# Substitutions in a minibinder against an HTH tetR-type domain-containing protein

Target, an HTH tetR-type domain-containing protein: MASDRRTLLADAALDVLVDEGIRGLTHRAVDRKSAMPPGTTSAYFRTRAALLTGLVTRLVHLDQAELQTMAEELPPLRTVEELVDGMVLLTRQRLTGEGRRRSLARHACAVESVRDPELRAILVPRENAGREAVRMFLTTHGVTDVENRTHTLLTCIDGLVFDRLVNGGEVPREALDGLVAAALR

Starting binder: MSLQELIEEIKRAYKEGNREATREALRKWREAFKKSDEYVSNDDFFYVKAVSLKVSFDNGEDFGFYFFFFI

Predicted starting complex, target first:
């Protein structure tokens, strides 16, 4: 299948965002990153808003593919050990390699989306199956106040990932063990 | 069938309570998704996953791990 020029430029825009930050994201920088003649990016993404929308659309696509792959490779979610094993794998994926780069991009786009409803609609789903899976897990383990416990557990895990994303290192399994134990009390 | 057409099939079958049709549409979607570059909105992607979880949970079956992206 022939490569889509818009996709190639969106990937370059992701790289620019990660390597140079949101203020470095310009059509010229994307042209340089993709080794294209000046003006190429503006031909496909006329404005900065269009460029950012194209970038976020690509980011979403890549995230979906990764989540699908991980979901197919992990065992069913039955036990506390299996839940924590999945969290260890997921947090490691978000903090290393291409996962780390996408995490940096995702956080930058999330901040931009606070003031951009169109961008937010692309990035943030109205329904969240990941939250649903954890809710179902907690429900089967007999806890009360499942909605708040699910939200707190997932938010705390996000916070640990963000902390490590900024400061380096990994989320220790012991921290995830503790969070899950707290959610189950 | 395109991913969007399969998503609409999932929505229809699930709303009708047709478990066999829902499961088959989900299976088709998963296979097509592996091979497609078609854009899927996050709303539709996570809807499909939520239906998959709900169907498995309601039947007392094992359900998959979909750890969230929280922004």
């Amino acid at each position: 299948m022939a490569s889509d020029r818009r996709t190639l430029l969106a990937d370059a825009a992701l790289d620019v965002l990660v390597d140079e930050g949101i203020r470095g994201l310009t059509h010229r920088a994307v042209d340089r990153k993709s080794a294209m003649p000046p003006g190429t990016t503006s031909a496909y993404f006329r404005t900065r808003a269009a460029l950012l929308t194209g970038l976020v659309t690509r980011l979403v696509h890549l995230d979906q593919a990764e989540l699908q792959t991980m979901a197919e490779e992990l065992p069913p979610l039955r036990t506390v050990e299996e839940l924590v094993d999945g969290m260890v794998l997921l947090t490691r994926q978000r903090l290393t390699g291409e996962g780390r780069r996408r995490s940096l991009a995702r956080h930058a786009c999330a901040v931009e989306s606070v003031r951009d409803p169109e961008l937010r609609a692309i990035l943030v789903p109205r329904e969240n199956a990941g939250r649903e899976a954890v809710r179902m897990f907690l429900t089967t383990h007999g806890v009360t106040d499942v909605e708040n416990r699910t939200h707190t557990l997932l938010t705390c895990i996000d916070g640990l990932v963000f902390d490590r994303l900024v400061n380096g290192g990994e989320v220790p399994r012991e921290a995830l063990d503790g969070l899950v134990a707290a959610a189950l009390r | 069938m395109s991913l969007q057409e399969l998503i609409e099939e999932i929505k229809r079958a699930y709303k009708e309570g047709n478990r066999e049709a829902t499961r088959e549409a989900l299976r088709k979607w998963r296979e097509a998704f592996k091979k497609s570059d078609e854009y899927v909105s996050n709303d539709d992607f996570f809807y499909v996953k939520a239906v998959s979880l709900k169907v498995s949970f309601d039947n007392g079956e094992d359900f998959g791990f979909y750890f969230f992206f929280f922004i």

All structures and changes in binding described here are computed predictions, not laboratory measurements.

## Variant 1: Tyr66Gln and Phe70Met

With Tyr66Gln and Phe70Met, predicted binding is on par with the starting design, which serves as the first reference. Both positions lie in the binder's C-terminal loop. Tyr66 rests against target Ala71 and Ala129 and shares a backbone hydrogen bond with target Gly130, whereas Gln66 holds no lasting contact. Phe70 lies against target Arg131, His151 and Asp158, while Met70 only grazes the target.

Binder Phe65 and Phe68 gain contacts with target Met87 and Leu90, respectively, which may offset the loss of two aromatic rings. Neither substitution is kept.

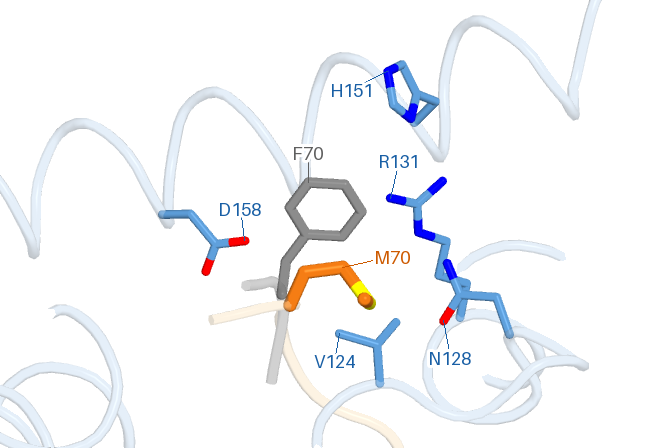
Phe70Met, with the old side chain in gray, the new one in orange, and target residues including Arg131, His151 and Asp158 in blue. Each close-up shows one of several predicted models, with close polar atoms joined by dashes; the text goes by what most predictions agree on, which may be fewer bonds.

## Variant 2: Phe69Asn

If the binder acquires Phe69Asn, the complex is expected to be about as stable as before. In the C-terminal loop, Phe69 contacts target Asp63, Arg94 and Arg106. The smaller Asn69 retains only Arg106 but adds a hydrogen bond to it, so a polar interaction may be standing in for ring packing on this charged patch. The reference is unchanged.

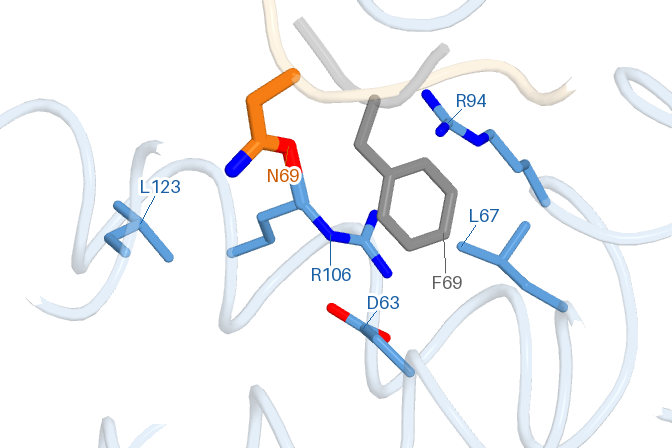
Phe69Asn among target residues including Asp63, Arg94 and Arg106.

## Variant 3: Phe46Asn and Lys54Arg

Phe46Asn with Lys54Arg appears beneficial to predicted binding. Both sit on binder helix 3. Phe46 contacts target Leu67, Pro125 and Ala129; Asn46 lies against Pro125 and Glu127 and hydrogen-bonds to the backbone of Ala129. Lys54 leans on target Met136, whereas Arg54 forms salt bridges with target Glu127 and Glu132.

Exposed loop backbone and acidic side chains plausibly suit an amide and a guanidinium group, though neither substitution can be credited alone. Contacts in the binder's C-terminal loop also shift. Both substitutions are carried forward in the new reference.

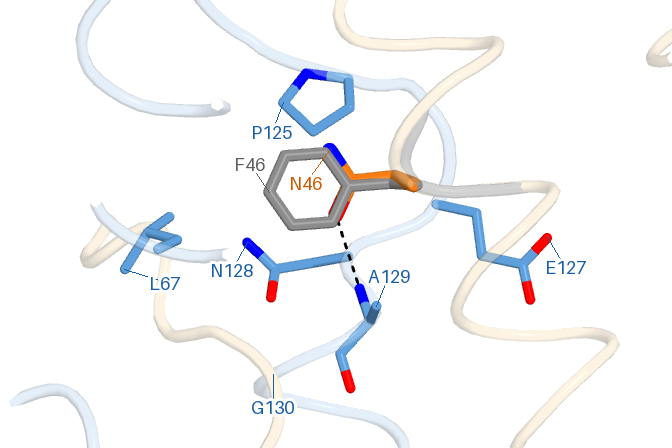
Phe46Asn beside target Leu67, Pro125, Glu127 and Ala129.

## Variant 4: Asp37Lys and Arg54Asn

With Asp37Lys and Arg54Asn, the binder is predicted to hold more loosely than the reference. Asp37, in the loop before helix 3, only brushes target His61, and Lys37 finds no consistent partner. Asn54 touches target Met136 but gives up the salt bridges to Glu127 and Glu132.

Losing the positive charge beside these glutamates is the likelier cause, although the charge reversal at binder position 37 may contribute. Both substitutions are dropped.

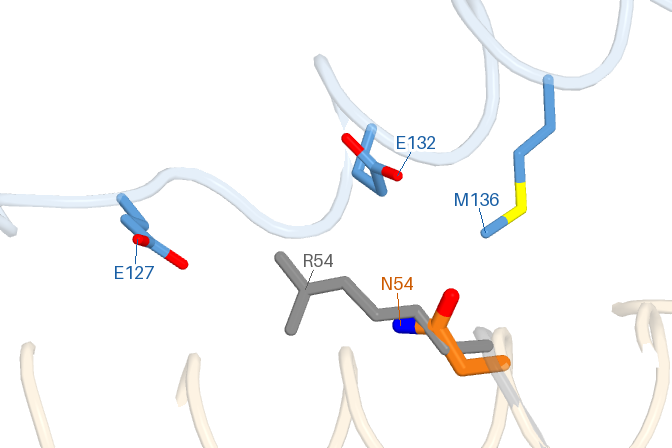
Arg54Asn with target Glu127, Glu132 and Met136.

## Variant 5: Ile71Tyr

Given Ile71Tyr, the modelled complex is about as stable as before. In the current reference, the binder's last residue only skims target Arg131 and Asp158. Tyr71 settles against target Arg106, Ala110 and Val124, while neighboring loop residues gain some contacts and lose others. The ring's added packing brings no evident net benefit, and Ile71 stays.

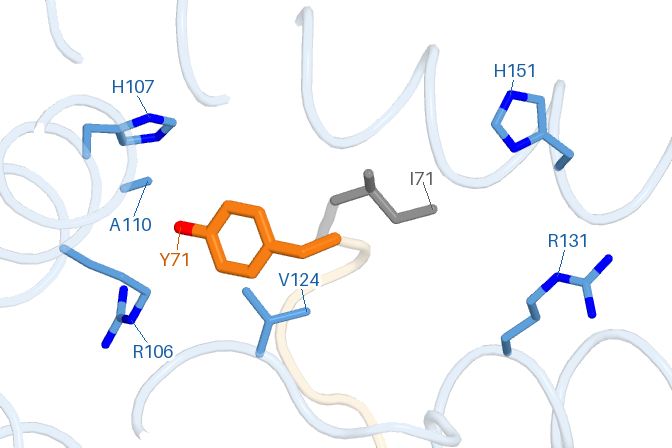
Ile71Tyr near target Arg106, Ala110, Val124 and Arg131.

## Variant 6: Asp62Ala and Phe67Pro

Asp62Ala with Phe67Pro appears inconsequential for computed binding. In the C-terminal loop, Ala62 still meets target Pro76 and Arg78 but lacks the aspartate's salt bridge to Arg78. Pro67 keeps the phenylalanine's contact with target Leu67, loses its backbone hydrogen bond to Gly130, and adds target Met70 and Leu90. New nonpolar packing may balance the lost polar interactions. The pair is not adopted.

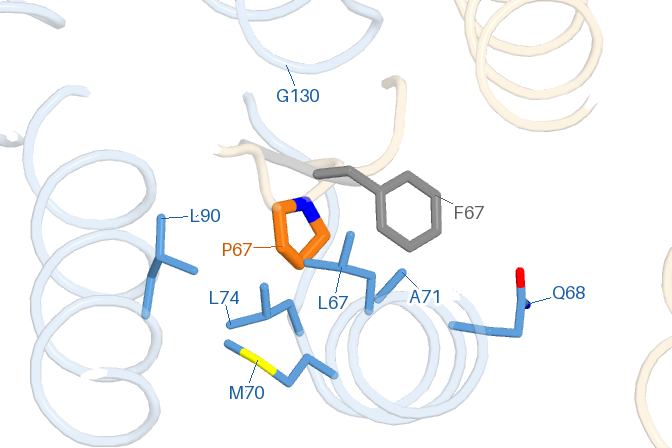
Phe67Pro among target residues including Leu67, Met70, Leu90 and Gly130.

## Variant 7: Phe45Leu

With Phe45Leu, predicted binding is weaker than in the reference. On helix 3, both the old and new side chains contact target Gln64. The losses occur nearby: binder Phe33 leaves target Gln64 and Gln68, and the backbone of binder Val40 loses its hydrogen bond to Gln64.

The broad, flat ring may support the arrangement of these residues around Gln64 in a way that leucine cannot. Phe45 is retained.

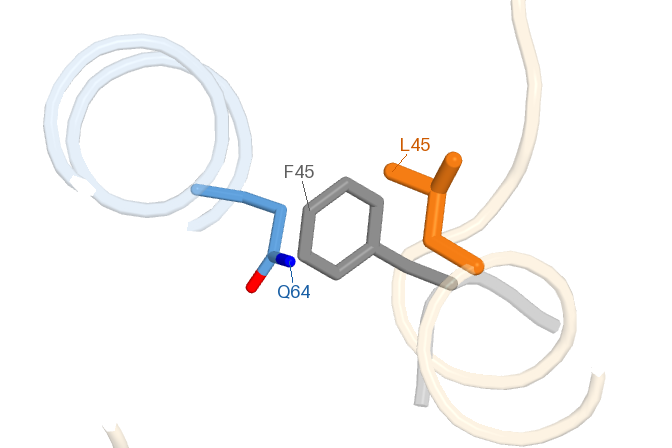
Phe45Leu next to target Gln64.

## Variant 8: Ile71Lys

If the binder takes on Ile71Lys, the predicted stability of the complex is essentially unchanged. Ile71 makes glancing contact with target Arg131 and Asp158, and Lys71 is just as lightly engaged, with Val124 and Arg131. The new charge forms no salt bridge, which may be why it adds nothing. The reference stands.

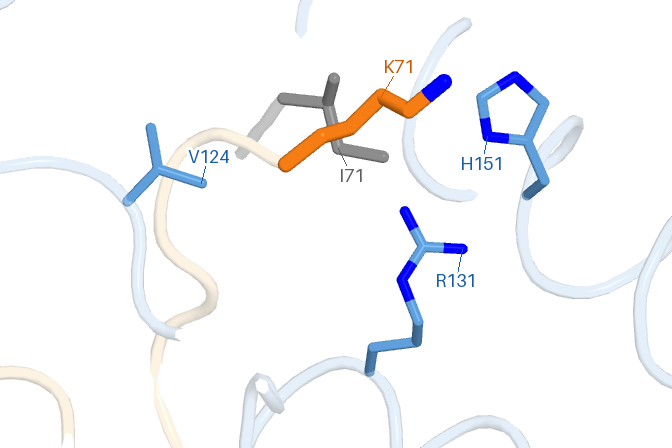
Ile71Lys with target Val124, Arg131 and His151.

## Variant 9: Leu53Ala

Leu53Ala appears neutral for modelled binding. From helix 3, Leu53 covers target Ala129, Glu132, Ala133 and Met136, whereas Ala53 scarcely reaches Met136. Binder Ala50, Arg54 and Phe63 pick up packing against target Ala129, Glu132 and Ala133, respectively, so the neighbors seem to compensate for the shorter side chain. Leu53 stays.

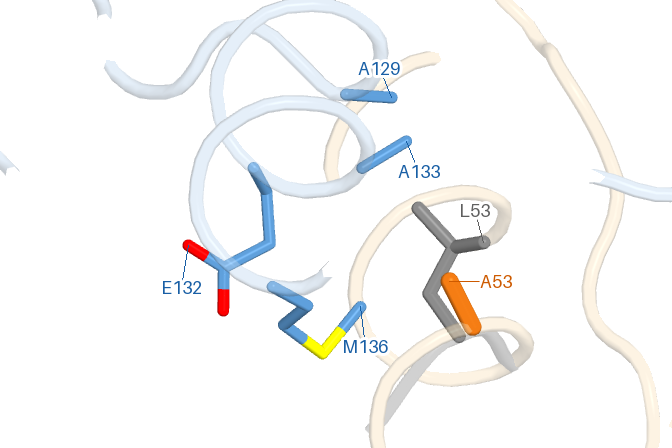
Leu53Ala facing target Ala129, Glu132, Ala133 and Met136.

## Variant 10: Phe68Ile

With Phe68Ile, computed binding is level with the reference. Loop residue Phe68 occupies a largely nonpolar site formed by target Met87, Leu90, Gly130, Val134 and Leu154, and its backbone hydrogen-bonds to target Arg94. Ile68 keeps only Leu90. Binder Tyr66 and Ile71 gain some packing, but the contacts do not fully explain why this loss is tolerated. The substitution is not kept.

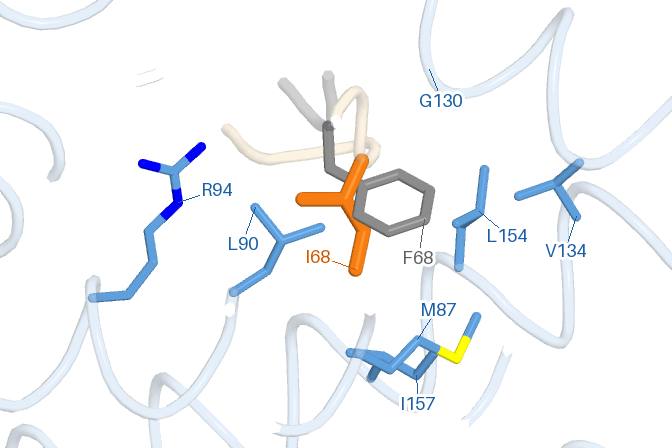
Phe68Ile among target Met87, Leu90, Arg94, Val134 and Leu154.

## Variant 11: Arg54Lys and Phe68Val

Given Arg54Lys and Phe68Val, the complex is expected to remain about as stable. Lys54 keeps the salt bridge to target Glu127, loses the one to Glu132, and touches Met136. Of the phenylalanine's partners, Val68 retains only target Gly130 and Leu154.

Set beside the Asn54 variant, this suggests that positive charge at binder position 54 matters more than arginine specifically, though both variants include a second substitution. The reference is unchanged.

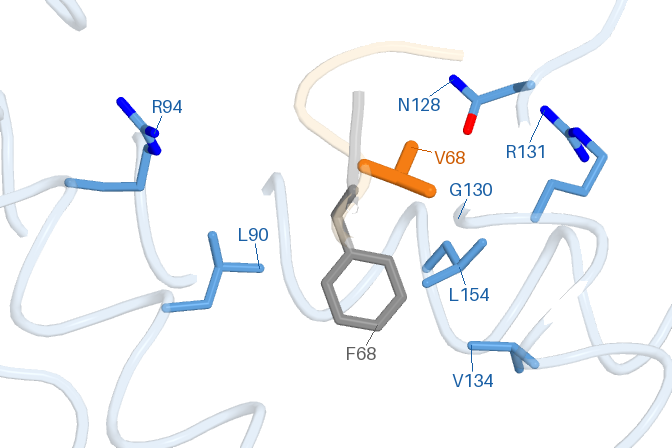
Phe68Val near target Leu90, Gly130, Val134 and Leu154.

## Variant 12: Phe33Ala and Phe57Asn

Phe33Ala with Phe57Asn appears strongly detrimental to predicted binding. In the reference, Phe33 on helix 2 lies across target Gln64 and Gln68, and Phe57 on helix 3 rests on target Met136. The variant cannot be placed reliably on the target, so its contacts are unknown. Removing aromatic packing at two separate sites is a plausible cause, but the effects cannot be separated. Both phenylalanines stay.

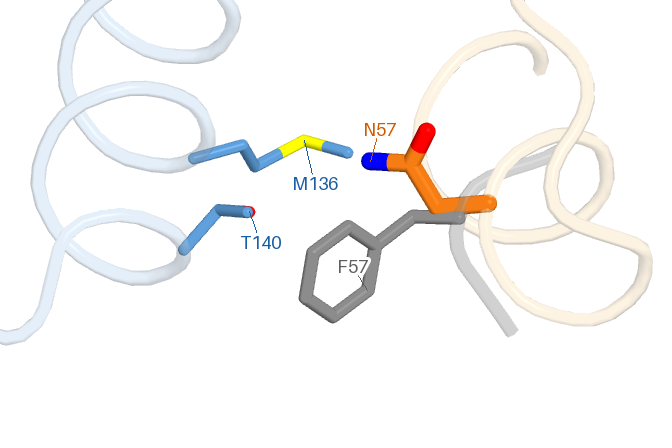
Phe57Asn with target Met136 and Thr140, with the variant overlaid on the reference pose.

## Variant 13: Asp37Gln and Asn42Ser

With Asp37Gln and Asn42Ser, the binder is predicted to attach less tightly than the reference. Gln37, like the aspartate, just grazes target His61. Asn42, early in helix 3, contacts target Val60 and Pro125 and hydrogen-bonds to the backbone of Leu123. Ser42 keeps Pro125, loses Val60 and bonds to the backbone of target Ile122 instead.

Binder Phe67 and Phe68 also lose backbone hydrogen bonds to the target. Serine may be too short to span the asparagine's site, although its effect is not isolated. Neither substitution is kept.

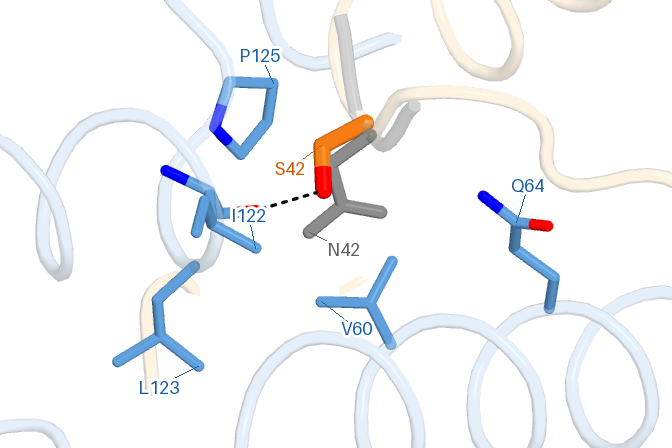
Asn42Ser beside target Val60, Ile122, Leu123 and Pro125.

## Variant 14: Phe63Val

If the binder acquires Phe63Val, the computed complex is about as stable as before. This loop position loses its packing against target Leu77 and Met136 but preserves the main-chain hydrogen bond with Leu77. That bond requires no aromatic ring, which may explain the tolerance. Phe63 remains in the reference.

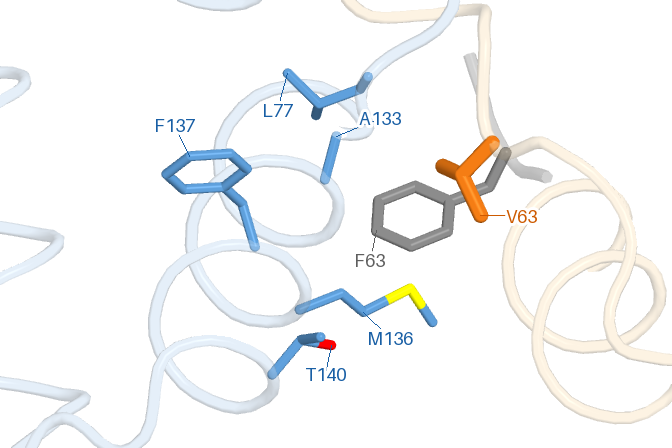
Phe63Val among target residues including Leu77 and Met136.

## Variant 15: Phe33Ala and Phe63Leu

Phe33Ala with Phe63Leu appears highly damaging to modelled binding. The substitutions remove the rings that meet target Gln64 and Gln68 and target Leu77 and Met136, respectively. No dependable bound arrangement emerges from which to read new contacts.

Because valine is tolerated at binder position 63 and both variants containing Ala33 fall sharply, loss of Phe33 is the leading suspect, though it is not tested alone. The pair is discarded.

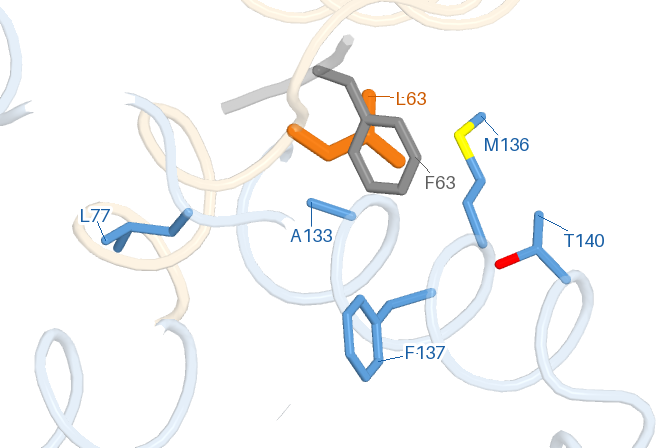
Phe63Leu near target Leu77, Ala133 and Met136.

## Variant 16: Phe45Ile and Asn46Asp

With Phe45Ile and Asn46Asp, predicted binding is far weaker than in the reference. Beforehand, Phe45 contacts target Gln64, while Asn46 meets target Pro125 and Glu127 and bonds to the Ala129 backbone. The variant's placement is too uncertain to assign contacts.

Isoleucine may share leucine's shortcoming at position 45, and Asp46 would bring a negative charge beside target Glu127 while removing a hydrogen-bond donor. Either or both could be responsible, and neither is kept.

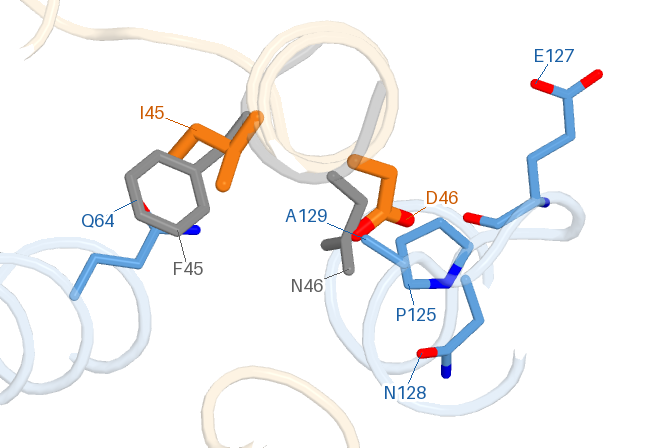
Asn46Asp and Phe45Ile with target Gln64, Pro125, Glu127 and Ala129.

## Variant 17: Ala50Ile

Given Ala50Ile, the complex is predicted to be more stable. On helix 3, Ala50 hardly reaches target Glu127 and Ala129. Ile50 fits against both and against Glu132, suggesting that the larger branched side chain fills unused space.

Binder Lys34 also gains a salt bridge to target Glu72, while binder Arg54 loses its bridge to Glu127. The substitution is carried forward.

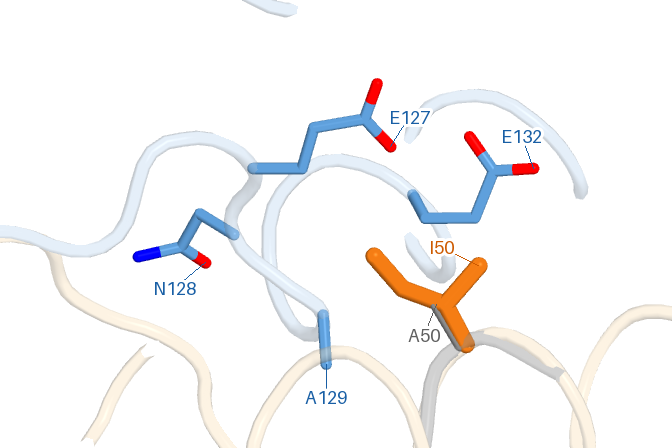
Ala50Ile facing target Glu127, Ala129 and Glu132.

## The final design

The best design combines Phe46Asn, Ala50Ile and Lys54Arg. Its predicted binding is far better than that of the starting binder, and its interface is modelled with confidence.

Final binder: MSLQELIEEIKRAYKEGNREATREALRKWREAFKKSDEYVSNDDFNYVKIVSLRVSFDNGEDFGFYFFFFI

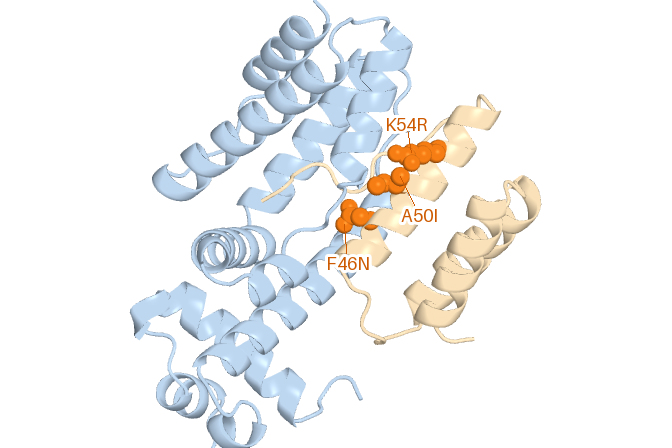
The final complex, with the target in pale blue, the binder in pale orange, and the side chains introduced by Phe46Asn, Ala50Ile and Lys54Arg as orange spheres.

## What this target wants from a binder

The predictions favor a binder whose helix 3 complements the target from Leu123 to Glu132. Asparagines at binder positions 42 and 46 hydrogen-bond to target backbone, and binder Asp43 pairs with target Arg126. A larger nonpolar side chain suits position 50, where isoleucine gives the only gain traced to a single substitution. Position 54 appears to favor a positive charge near the target's glutamates, although the final Arg54, paired with Glu132, also lies close to the like-charged target Arg135.

Around target Gln64 and Gln68, the predictions favor keeping the aromatic rings of binder Phe33 and Phe45. They disfavor leucine at 45 and, on the less direct evidence of paired substitutions, alanine at 33, serine at 42, asparagine at 54, and Ile45 together with Asp46.

Binder position 53 tolerates alanine, and the C-terminal loop accepts varied side chains without a predicted gain, often by rearranging its contacts. Extensive contact in one model therefore does not make a residue essential. The predictions favor preserving the aromatic pair at 33 and 45 while fitting the shape, hydrogen bonding and charge of helix 3 to the target.